# Shaping a nanobody against a Rhodobacterales toxin

A tryptophan, with its broad aromatic ring, stands out on the helical face of this target, a toxin from Rhodobacterales. The binder is a nanobody, numbered sequentially along its chain rather than by an antibody scheme. Every structure and outcome here is computed, not measured.

Target: MKDLRLSDRAQSDMAEIWTYSFETFGAVQAERYIRDIHSVFIALCTGSARWHPADDLRQGYRRARVGSHFVFFVETGDAVEVVRVLHQRMDAGRWV

Starting nanobody: EVQLVESGGGLVQAGGSLRLSCVASGITSSIYNIAWYRQPPGNERDWVATIIGGNIKYADSVKGRFTVSRDNAKNTLYLQMNSLEPEDTATYYCWDLFSKIWGQGTLVTVSS

Computed backbone of the complex, before any changes:
Amino acid sequence: MKDLRLSDRAQSDMAEIWTYSFETFGAVQAERYIRDIHSVFIALCTGSARWHPADDLRQGYRRARVGSHFVFFVETGDAVEVVRVLHQRMDAGRWV
Amino acid sequence: EVQLVESGGGLVQAGGSLRLSCVASGITSSIYNIAWYRQPPGNERDWVATIIGGNIKYADSVKGRFTVSRDNAKNTLYLQMNSLEPEDTATYYCWDLFSKIWGQGTLVTVSS
């Protein structure tokens, strides 16, 4: 299993997603959604998650879908580094 | 495996302060994602505060009175509770968002 690392921006993305979800749907749904996103992080580290190349954004970048978001990440020797977690309607080129 | 142990609860007079601790073990992630909840007697658990990725959010009912802090060297999350009111009487729990593990809880009783 590879190590999981989140960039500072990805950590802030998770906090913003949680806050929005809490304010809109309440604690239970927000916690479930955050946990769903984190489960995708773990699945990426074990090699069990589906992902697609995102080289159009930056060479070596990859993306995986969870709910209404994309997880943008890079995979190095021993780690998966989550770069951003962005809503699917955001322009990834502008925000990555 | 993830384990969470709360401590620091007790009896305190209104206007007083307490600091709760949540000691975490078995966490190997680069981040802690811990929430504080409380359950007043005879009621459902209410959200109090959450730390995700260094960002801290509070329920409106405790904002300005409660402060979360972390000691990463000790894998400990603190809840500093100031200006306590009888309505703050509850069993306080920490919750690991990712593993869905609750602590055993620590009772805080605020007397008038």
């Amino acid at each position: 299993m590879k190590d999981l690392r989140l960039s500072d921006r990805a950590q802030s993305d998770m906090a913003e997603i949680w806050t929005y979800s809490f304010e809109t749907f309440g604690a239970v749904q927000a916690e479930r959604y955050i946990r769903d996103i984190h489960s995708v992080f773990i699945a990426l580290c074990t090699g069990s998650a589906r992902w697609h190349p995102a080289d159009d954004l930056r060479q070596g970048y990859r993306r995986a879908r969870v709910g209404s978001h994309f997880v943008f990440f890079v995979e190095t020797g021993d780690a998966v580094e989550v770069v951003r977690v962005l809503h699917q309607r955001m322009d990834a080129g502008r925000w990555v | 495996e993830v384990q969470l142990v709360e401590s620091g609860g007790g009896l305190v007079q209104a206007g007083g302060s307490l600091r709760l601790s949540c000691v975490a073990s078995g966490i190997t992630s680069s981040i802690y994602n811990i929430a504080w909840y409380r359950q007043p007697p005879g009621n459902e658990r209410d959200w109090v505060a959450t730390i995700i990725g260094g960002n801290i959010k509070y329920a409106d009912s405790v904002k300005g009175r409660f402060t979360v802090s972390r000691d990463n060297a000790k894998n400990t999350l603190y809840l500093q509770m100031n200006s306590l009111e009888p309505e703050d009487t509850a069993t306080y729990y920490c919750w690991d968002l990712f593993s869905k593990i609750w602590g055993q809880g620590t009772l805080v009783t605020v007397s008038s």

At the start, the binder's framework and CDR2 cover that tryptophan, target W18, and its neighbours. CDR3 meets target E31, I34, R35 and H38, while CDR1 reaches target L6 and Q11. Each mutant is built on the best design so far and compared with it. Changes always refer to the binder and are dropped unless described as kept.

## Mutant 1

Problem: Is the N33A mutant predicted to bind less well than the starting design?

Solution: No, it is predicted to bind better, and N33A is kept. Neither side chain at this CDR1 position steadily touches the target. However, binder W47 gains packing on target A27, and binder T50 a hydrogen bond to target E31, so the smaller residue may help indirectly.

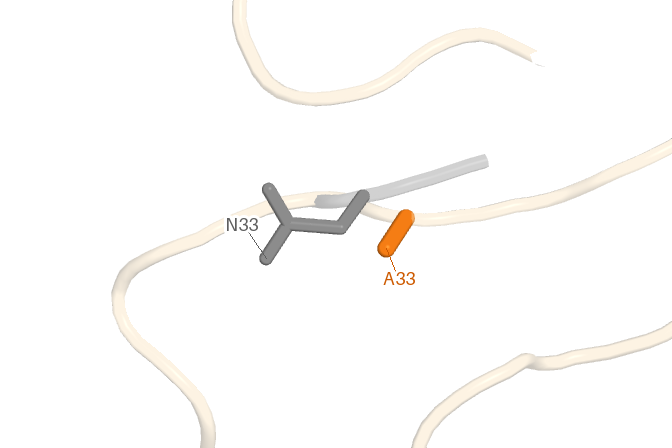
N33A, with the old side chain gray and the new one orange; target residues, blue in these close-ups, are too distant to appear. In every panel, a dashed line is a polar contact in that particular model; the text counts only contacts that most of the models share.

## Mutant 2

Problem: Should I expect S29L, S99T and K100F together to boost binding?

Solution: No, expect a decline. In CDR3, F100 removes a positive charge near target R35 and packs on target I34, R35 and H38, which T99 only grazes. But the binder shifts, CDR1 position 29 leaves target H38, and binder I31 and I52 lose target M14 and I34, respectively. No single change can be blamed.

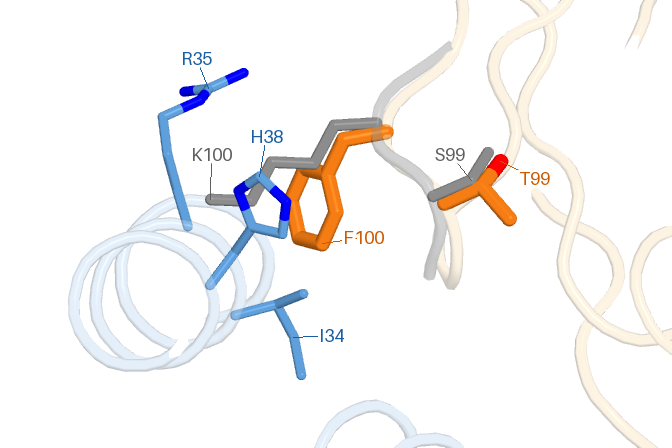
K100F and S99T beside target I34, R35 and H38.

## Mutant 3

Problem: Could you tell me whether L97D improves the predicted affinity?

Solution: No, predicted affinity drops sharply. L97 in CDR3 packs on target E31 and I34, and no reliable binding arrangement emerges with aspartate. It probably sacrifices nonpolar packing while bringing a negative charge close to target E31.

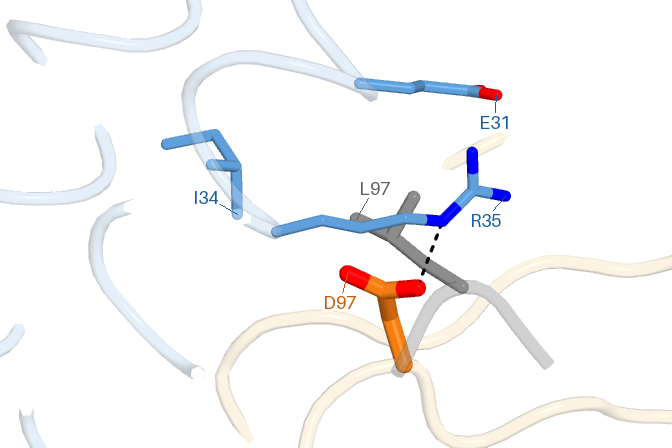
L97D beside target E31, I34 and R35.

## Mutant 4

Problem: Is the mutant with W95Q, L97Q and F98H predicted to bind less well?

Solution: Yes, it is predicted to bind far less well, and the model cannot place it reliably. W95 only brushes the target, but L97 and F98 together cover target E31, I34, R35 and H38. Making all three CDR3 residues more polar plausibly undoes this packing, though their effects cannot be separated.

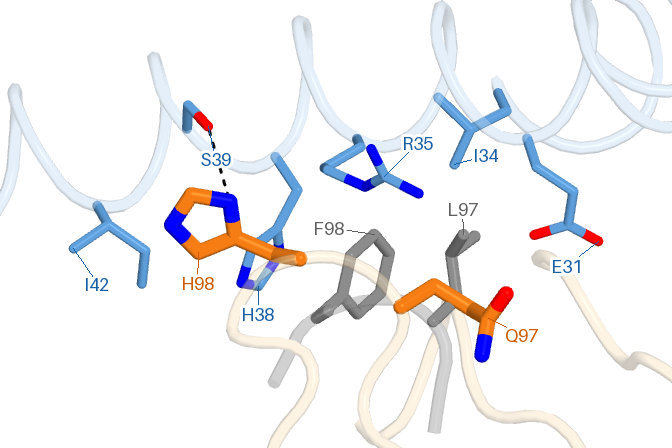
F98H and L97Q near target E31, I34, R35 and H38.

## Mutant 5

Problem: Should I expect K57A to boost binding?

Solution: Yes, a boost is likely, and K57A is kept. This CDR2 position gives up a salt bridge to target E23 and packing on target T19, but still meets target W18 and F22. Perhaps a charged group is costly beside those rings, outweighing an exposed salt bridge.

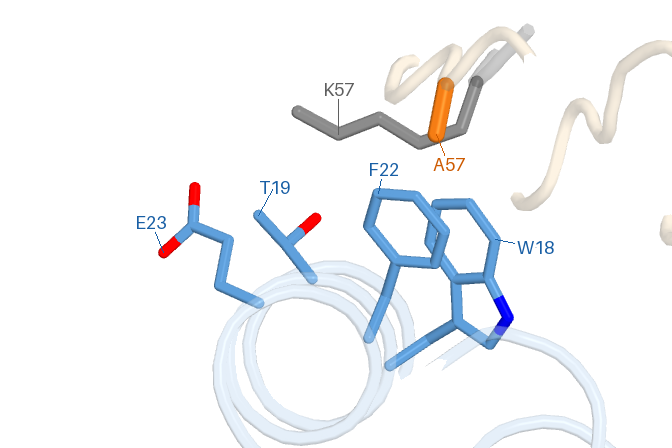
K57A beside target W18, T19, F22 and E23.

## Mutant 6

Problem: Do S30K, W95R and F98Y together improve the predicted affinity?

Solution: No, predicted affinity is steady. K30 in CDR1 forms a salt bridge with target D3. In CDR3, R95 forms one with target E31 but sits near the like-charged target R35, while Y98 still covers target I34 and H38. Binder N55 loses hydrogen bonds to target A15 and T19, so gains and losses may cancel.

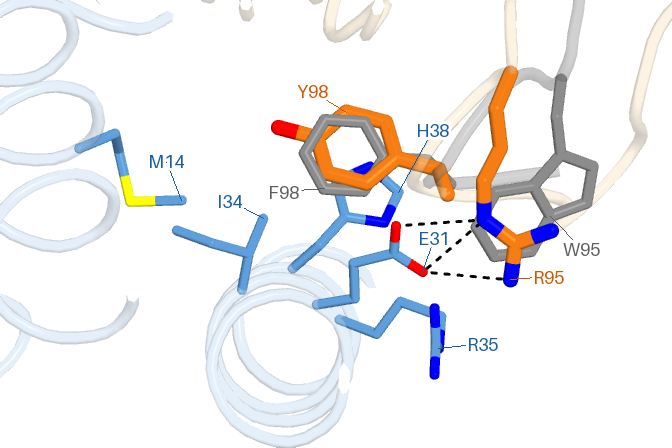
F98Y and W95R near target M14, E31, I34, R35 and H38.

## Mutant 7

Problem: Is the L97I mutant predicted to bind less well than the best design so far?

Solution: No, it is predicted to bind far better, and L97I is kept. Isoleucine retains the packing on target E31 and restores a backbone hydrogen bond to target R35 that leucine makes in an earlier design. Binder W95 also gains a hydrogen bond to target E31. Branching close to the backbone may steady CDR3 in a suitable shape.

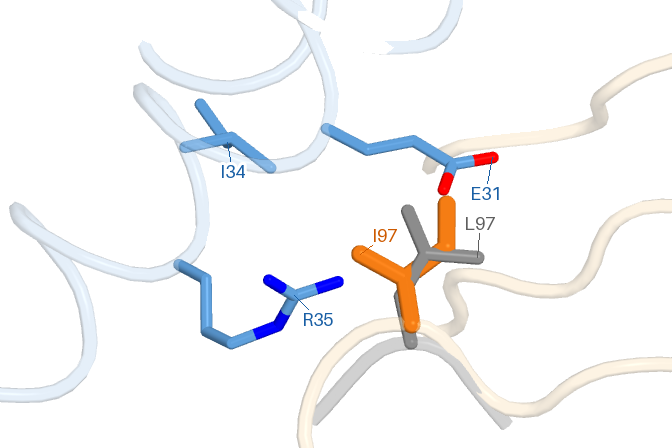
L97I beside target E31, I34 and R35.

## Mutant 8

Problem: Should I expect Y58D to boost binding?

Solution: No, expect no change. Tyrosine and aspartate alike only graze target F22, suggesting that this CDR2 position is too peripheral to matter much.

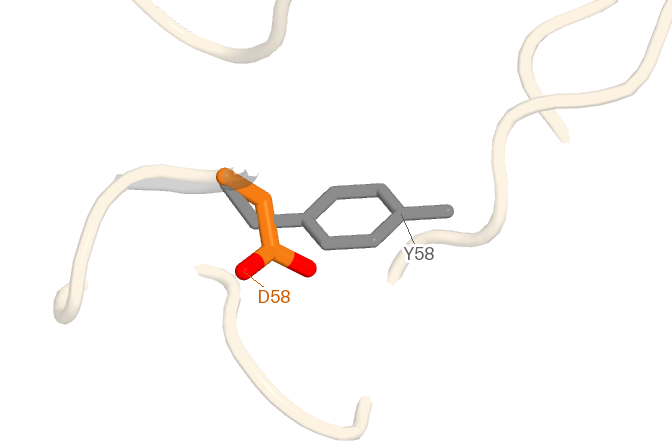
Y58D, with no target residue near enough to draw.

## Mutant 9

Problem: Could you tell me whether S29G with I52V improves the predicted affinity?

Solution: Yes, predicted affinity improves, and both are kept. V52 in CDR2 holds target W18 and I34 and adds target A15, while position 29 in CDR1 stays marginal. Binder N55 and I97 gain packing on target W18 and I34, respectively. Smaller side chains may allow closer seating, but neither change is tested alone.

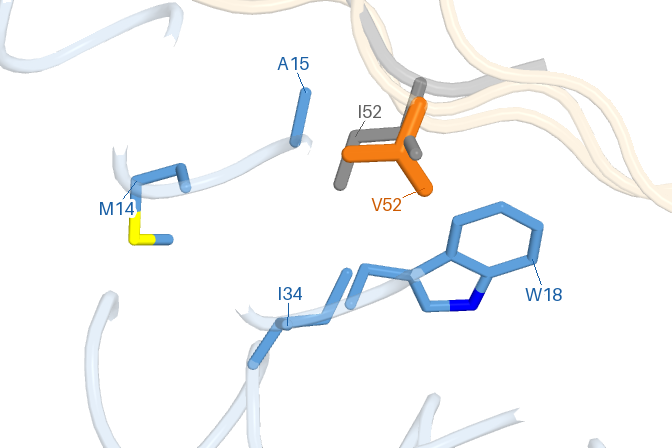
I52V among target M14, A15, W18 and I34.

## Mutant 10

Problem: Is the S30N mutant predicted to bind less well?

Solution: No, it is predicted to bind just as well. This CDR1 position loses target Q11 but still packs on target L6 and now hydrogen-bonds to its backbone. Binder T28 gains packing as binder I31 and W47 lose some, apparently an even exchange.

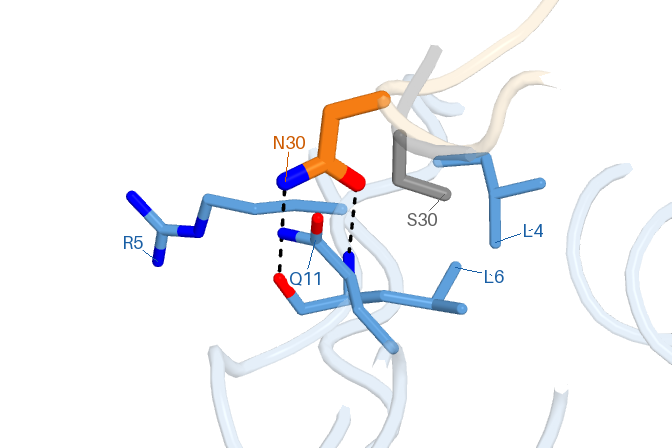
S30N near target L4, R5, L6 and Q11.

## Mutant 11

Problem: Should I expect V52Q to boost binding?

Solution: No, expect a steep decline. Glutamine gains a hydrogen bond to the backbone of target A15 but loses target I34, and binder I31 and N55 also lose packing. A long polar side chain seems ill suited to the nonpolar patch between target W18 and I34.

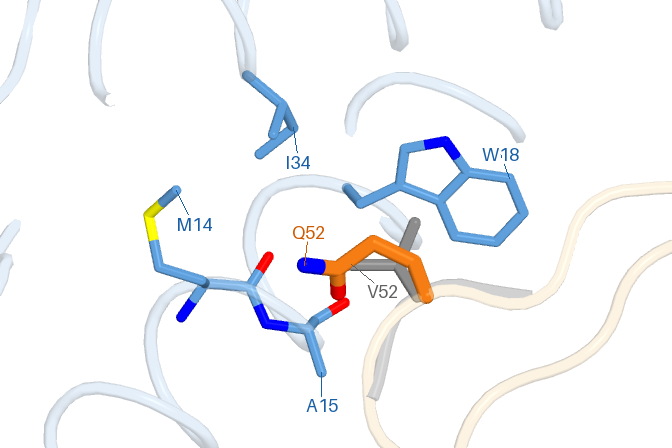
V52Q among target M14, A15, W18 and I34.

## Mutant 12

Problem: Does F98S improve the predicted affinity?

Solution: No, predicted affinity falls steeply. The phenylalanine ring spans target I34, R35 and H38, whereas serine reaches only the histidine. Binder V52 also loses target I34. New contacts from binder Y32 to target L6 and H38 apparently cannot replace the ring.

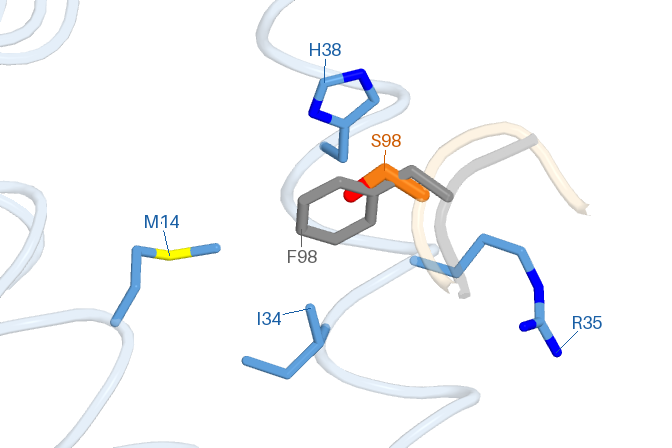
F98S near target M14, I34, R35 and H38.

## Mutant 13

Problem: Is the Y58R mutant predicted to bind less well?

Solution: No, it is predicted to bind equally well. Arginine gives up only a glancing touch on target F22. Either charge is tolerated here, as expected at the rim of an interface.

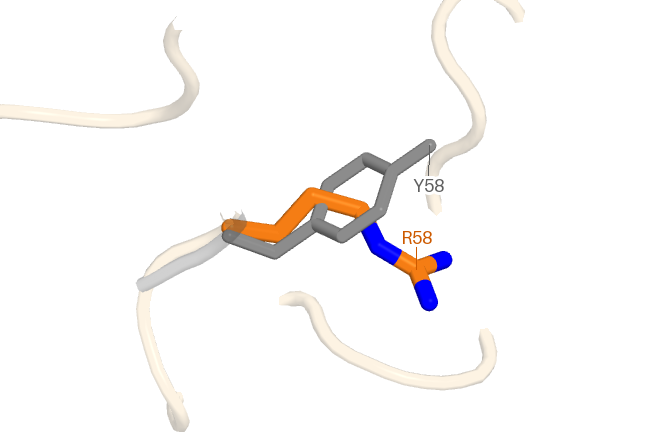
Y58R, with no target residue near enough to draw.

## Mutant 14

Problem: Should I expect V52L, I97E and F98H together to boost binding?

Solution: No, expect a large decline, with no dependable modelled complex. All three original residues pack on target I34. Glutamate may repel target E31, histidine is more polar than phenylalanine, and leucine may crowd target W18, but their shares are unknown.

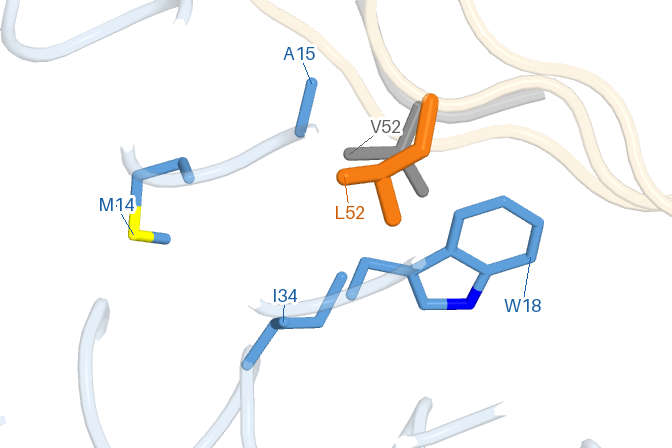
V52L among target M14, A15, W18 and I34.

## Mutant 15

Problem: Could you tell me whether A57Q improves the predicted affinity?

Solution: No, predicted affinity holds steady. Glutamine packs on target W18 and F22 as alanine does, although binder V52 and I97 lose target I34. There seems to be room here for a longer, neutral side chain.

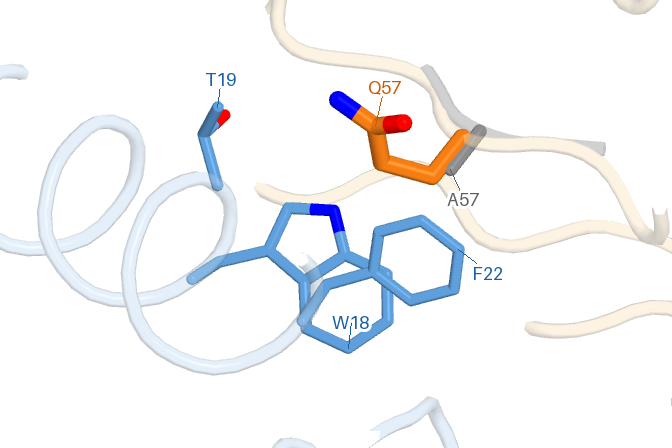
A57Q beside target W18, T19 and F22.

## Mutant 16

Problem: Is the K100V mutant predicted to bind less well?

Solution: Yes, it is predicted to bind less well. Valine still packs on target R35 and removes the like charge beside it, so the contacts do not explain the decline.

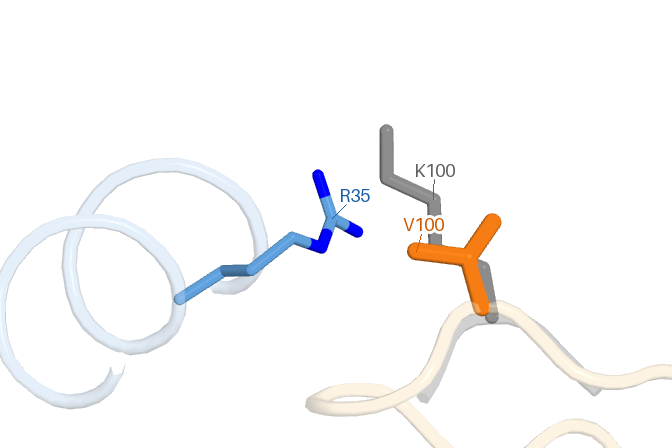
K100V beside target R35.

## Mutant 17

Problem: Should I expect S30N, Y32F and G54D together to boost binding?

Solution: Yes, a boost is likely, and all three are kept. In CDR1, F32 packs on target Q11 and M14, which tyrosine does not, taking over from binder I31. Position 30 loses its contacts, and position 54 in CDR2 has no steady ones before or after. S30N alone is neutral and the ring is a plausible contributor, but Y32F is not isolated.

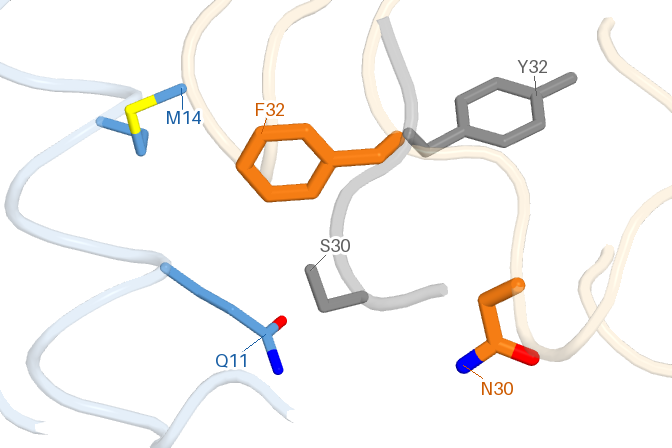
S30N and Y32F near target Q11 and M14.

## Mutant 18

Problem: Does F98P improve the predicted affinity?

Solution: No, predicted affinity drops sharply. Proline keeps target H38 but loses target M14, I34 and R35, and binder V52 again loses target I34. As with serine, the missing reach of the ring is the likely cause, and proline may also distort the loop.

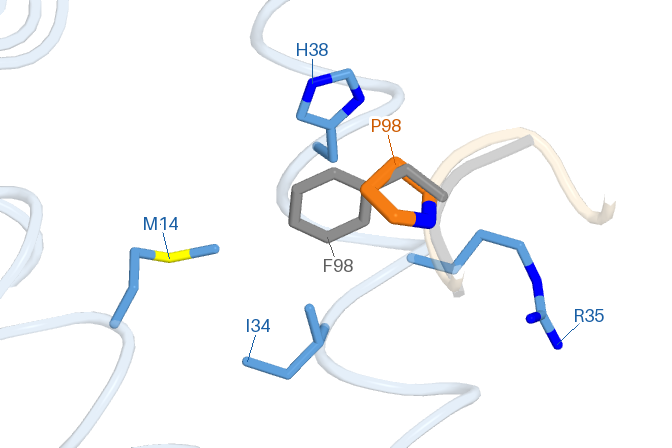
F98P near target M14, I34, R35 and H38.

## Mutant 19

Problem: Is the A57L mutant predicted to bind less well?

Solution: No, it is predicted to bind just as well. Leucine meets the same target W18 and F22, while binder W47 loses target A27. Extra nonpolar bulk appears to add nothing here.

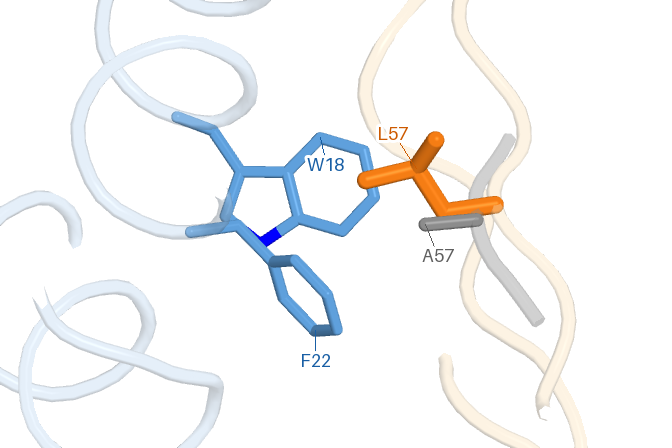
A57L beside target W18 and F22.

## What this target wants

The best design overall is mutant 17, which carries S29G, S30N, Y32F, N33A, I52V, G54D, K57A and L97I. It is predicted to bind far better than the start, with a confidently modelled interface.

Final nanobody: EVQLVESGGGLVQAGGSLRLSCVASGITGNIFAIAWYRQPPGNERDWVATIVGDNIAYADSVKGRFTVSRDNAKNTLYLQMNSLEPEDTATYYCWDIFSKIWGQGTLVTVSS

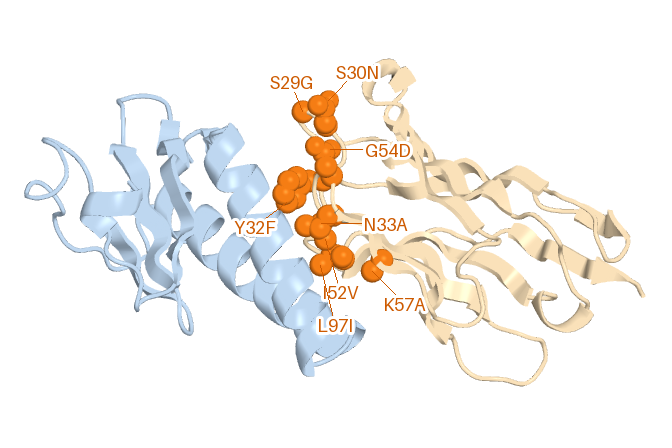
The final complex, with the target pale blue, the binder pale orange and the changed side chains as orange spheres.

The predictions favor nonpolar packing around target W18 and I34. Binder position 52 suits a compact hydrophobic residue such as valine. Position 97 prefers isoleucine, which packs on target E31 and I34 with a backbone hydrogen bond to target R35. Position 98 wants a large aromatic ring across target M14, I34, R35 and H38.

Around this core, the predictions favor an uncharged residue at binder position 57, alanine over asparagine at 33, and lysine retained at 100. Phenylalanine at 32 belongs to a favorable combination, and position 58 is tolerant. Binder Y37, W47, T50 and N55 supply supporting contacts but are never varied.

The changes to avoid, by these predictions, are an acid at binder position 97, glutamine at 52, and a small residue at 98. Added salt bridges or hydrogen bonds do not by themselves improve predicted binding, least of all when they cost packing on target I34.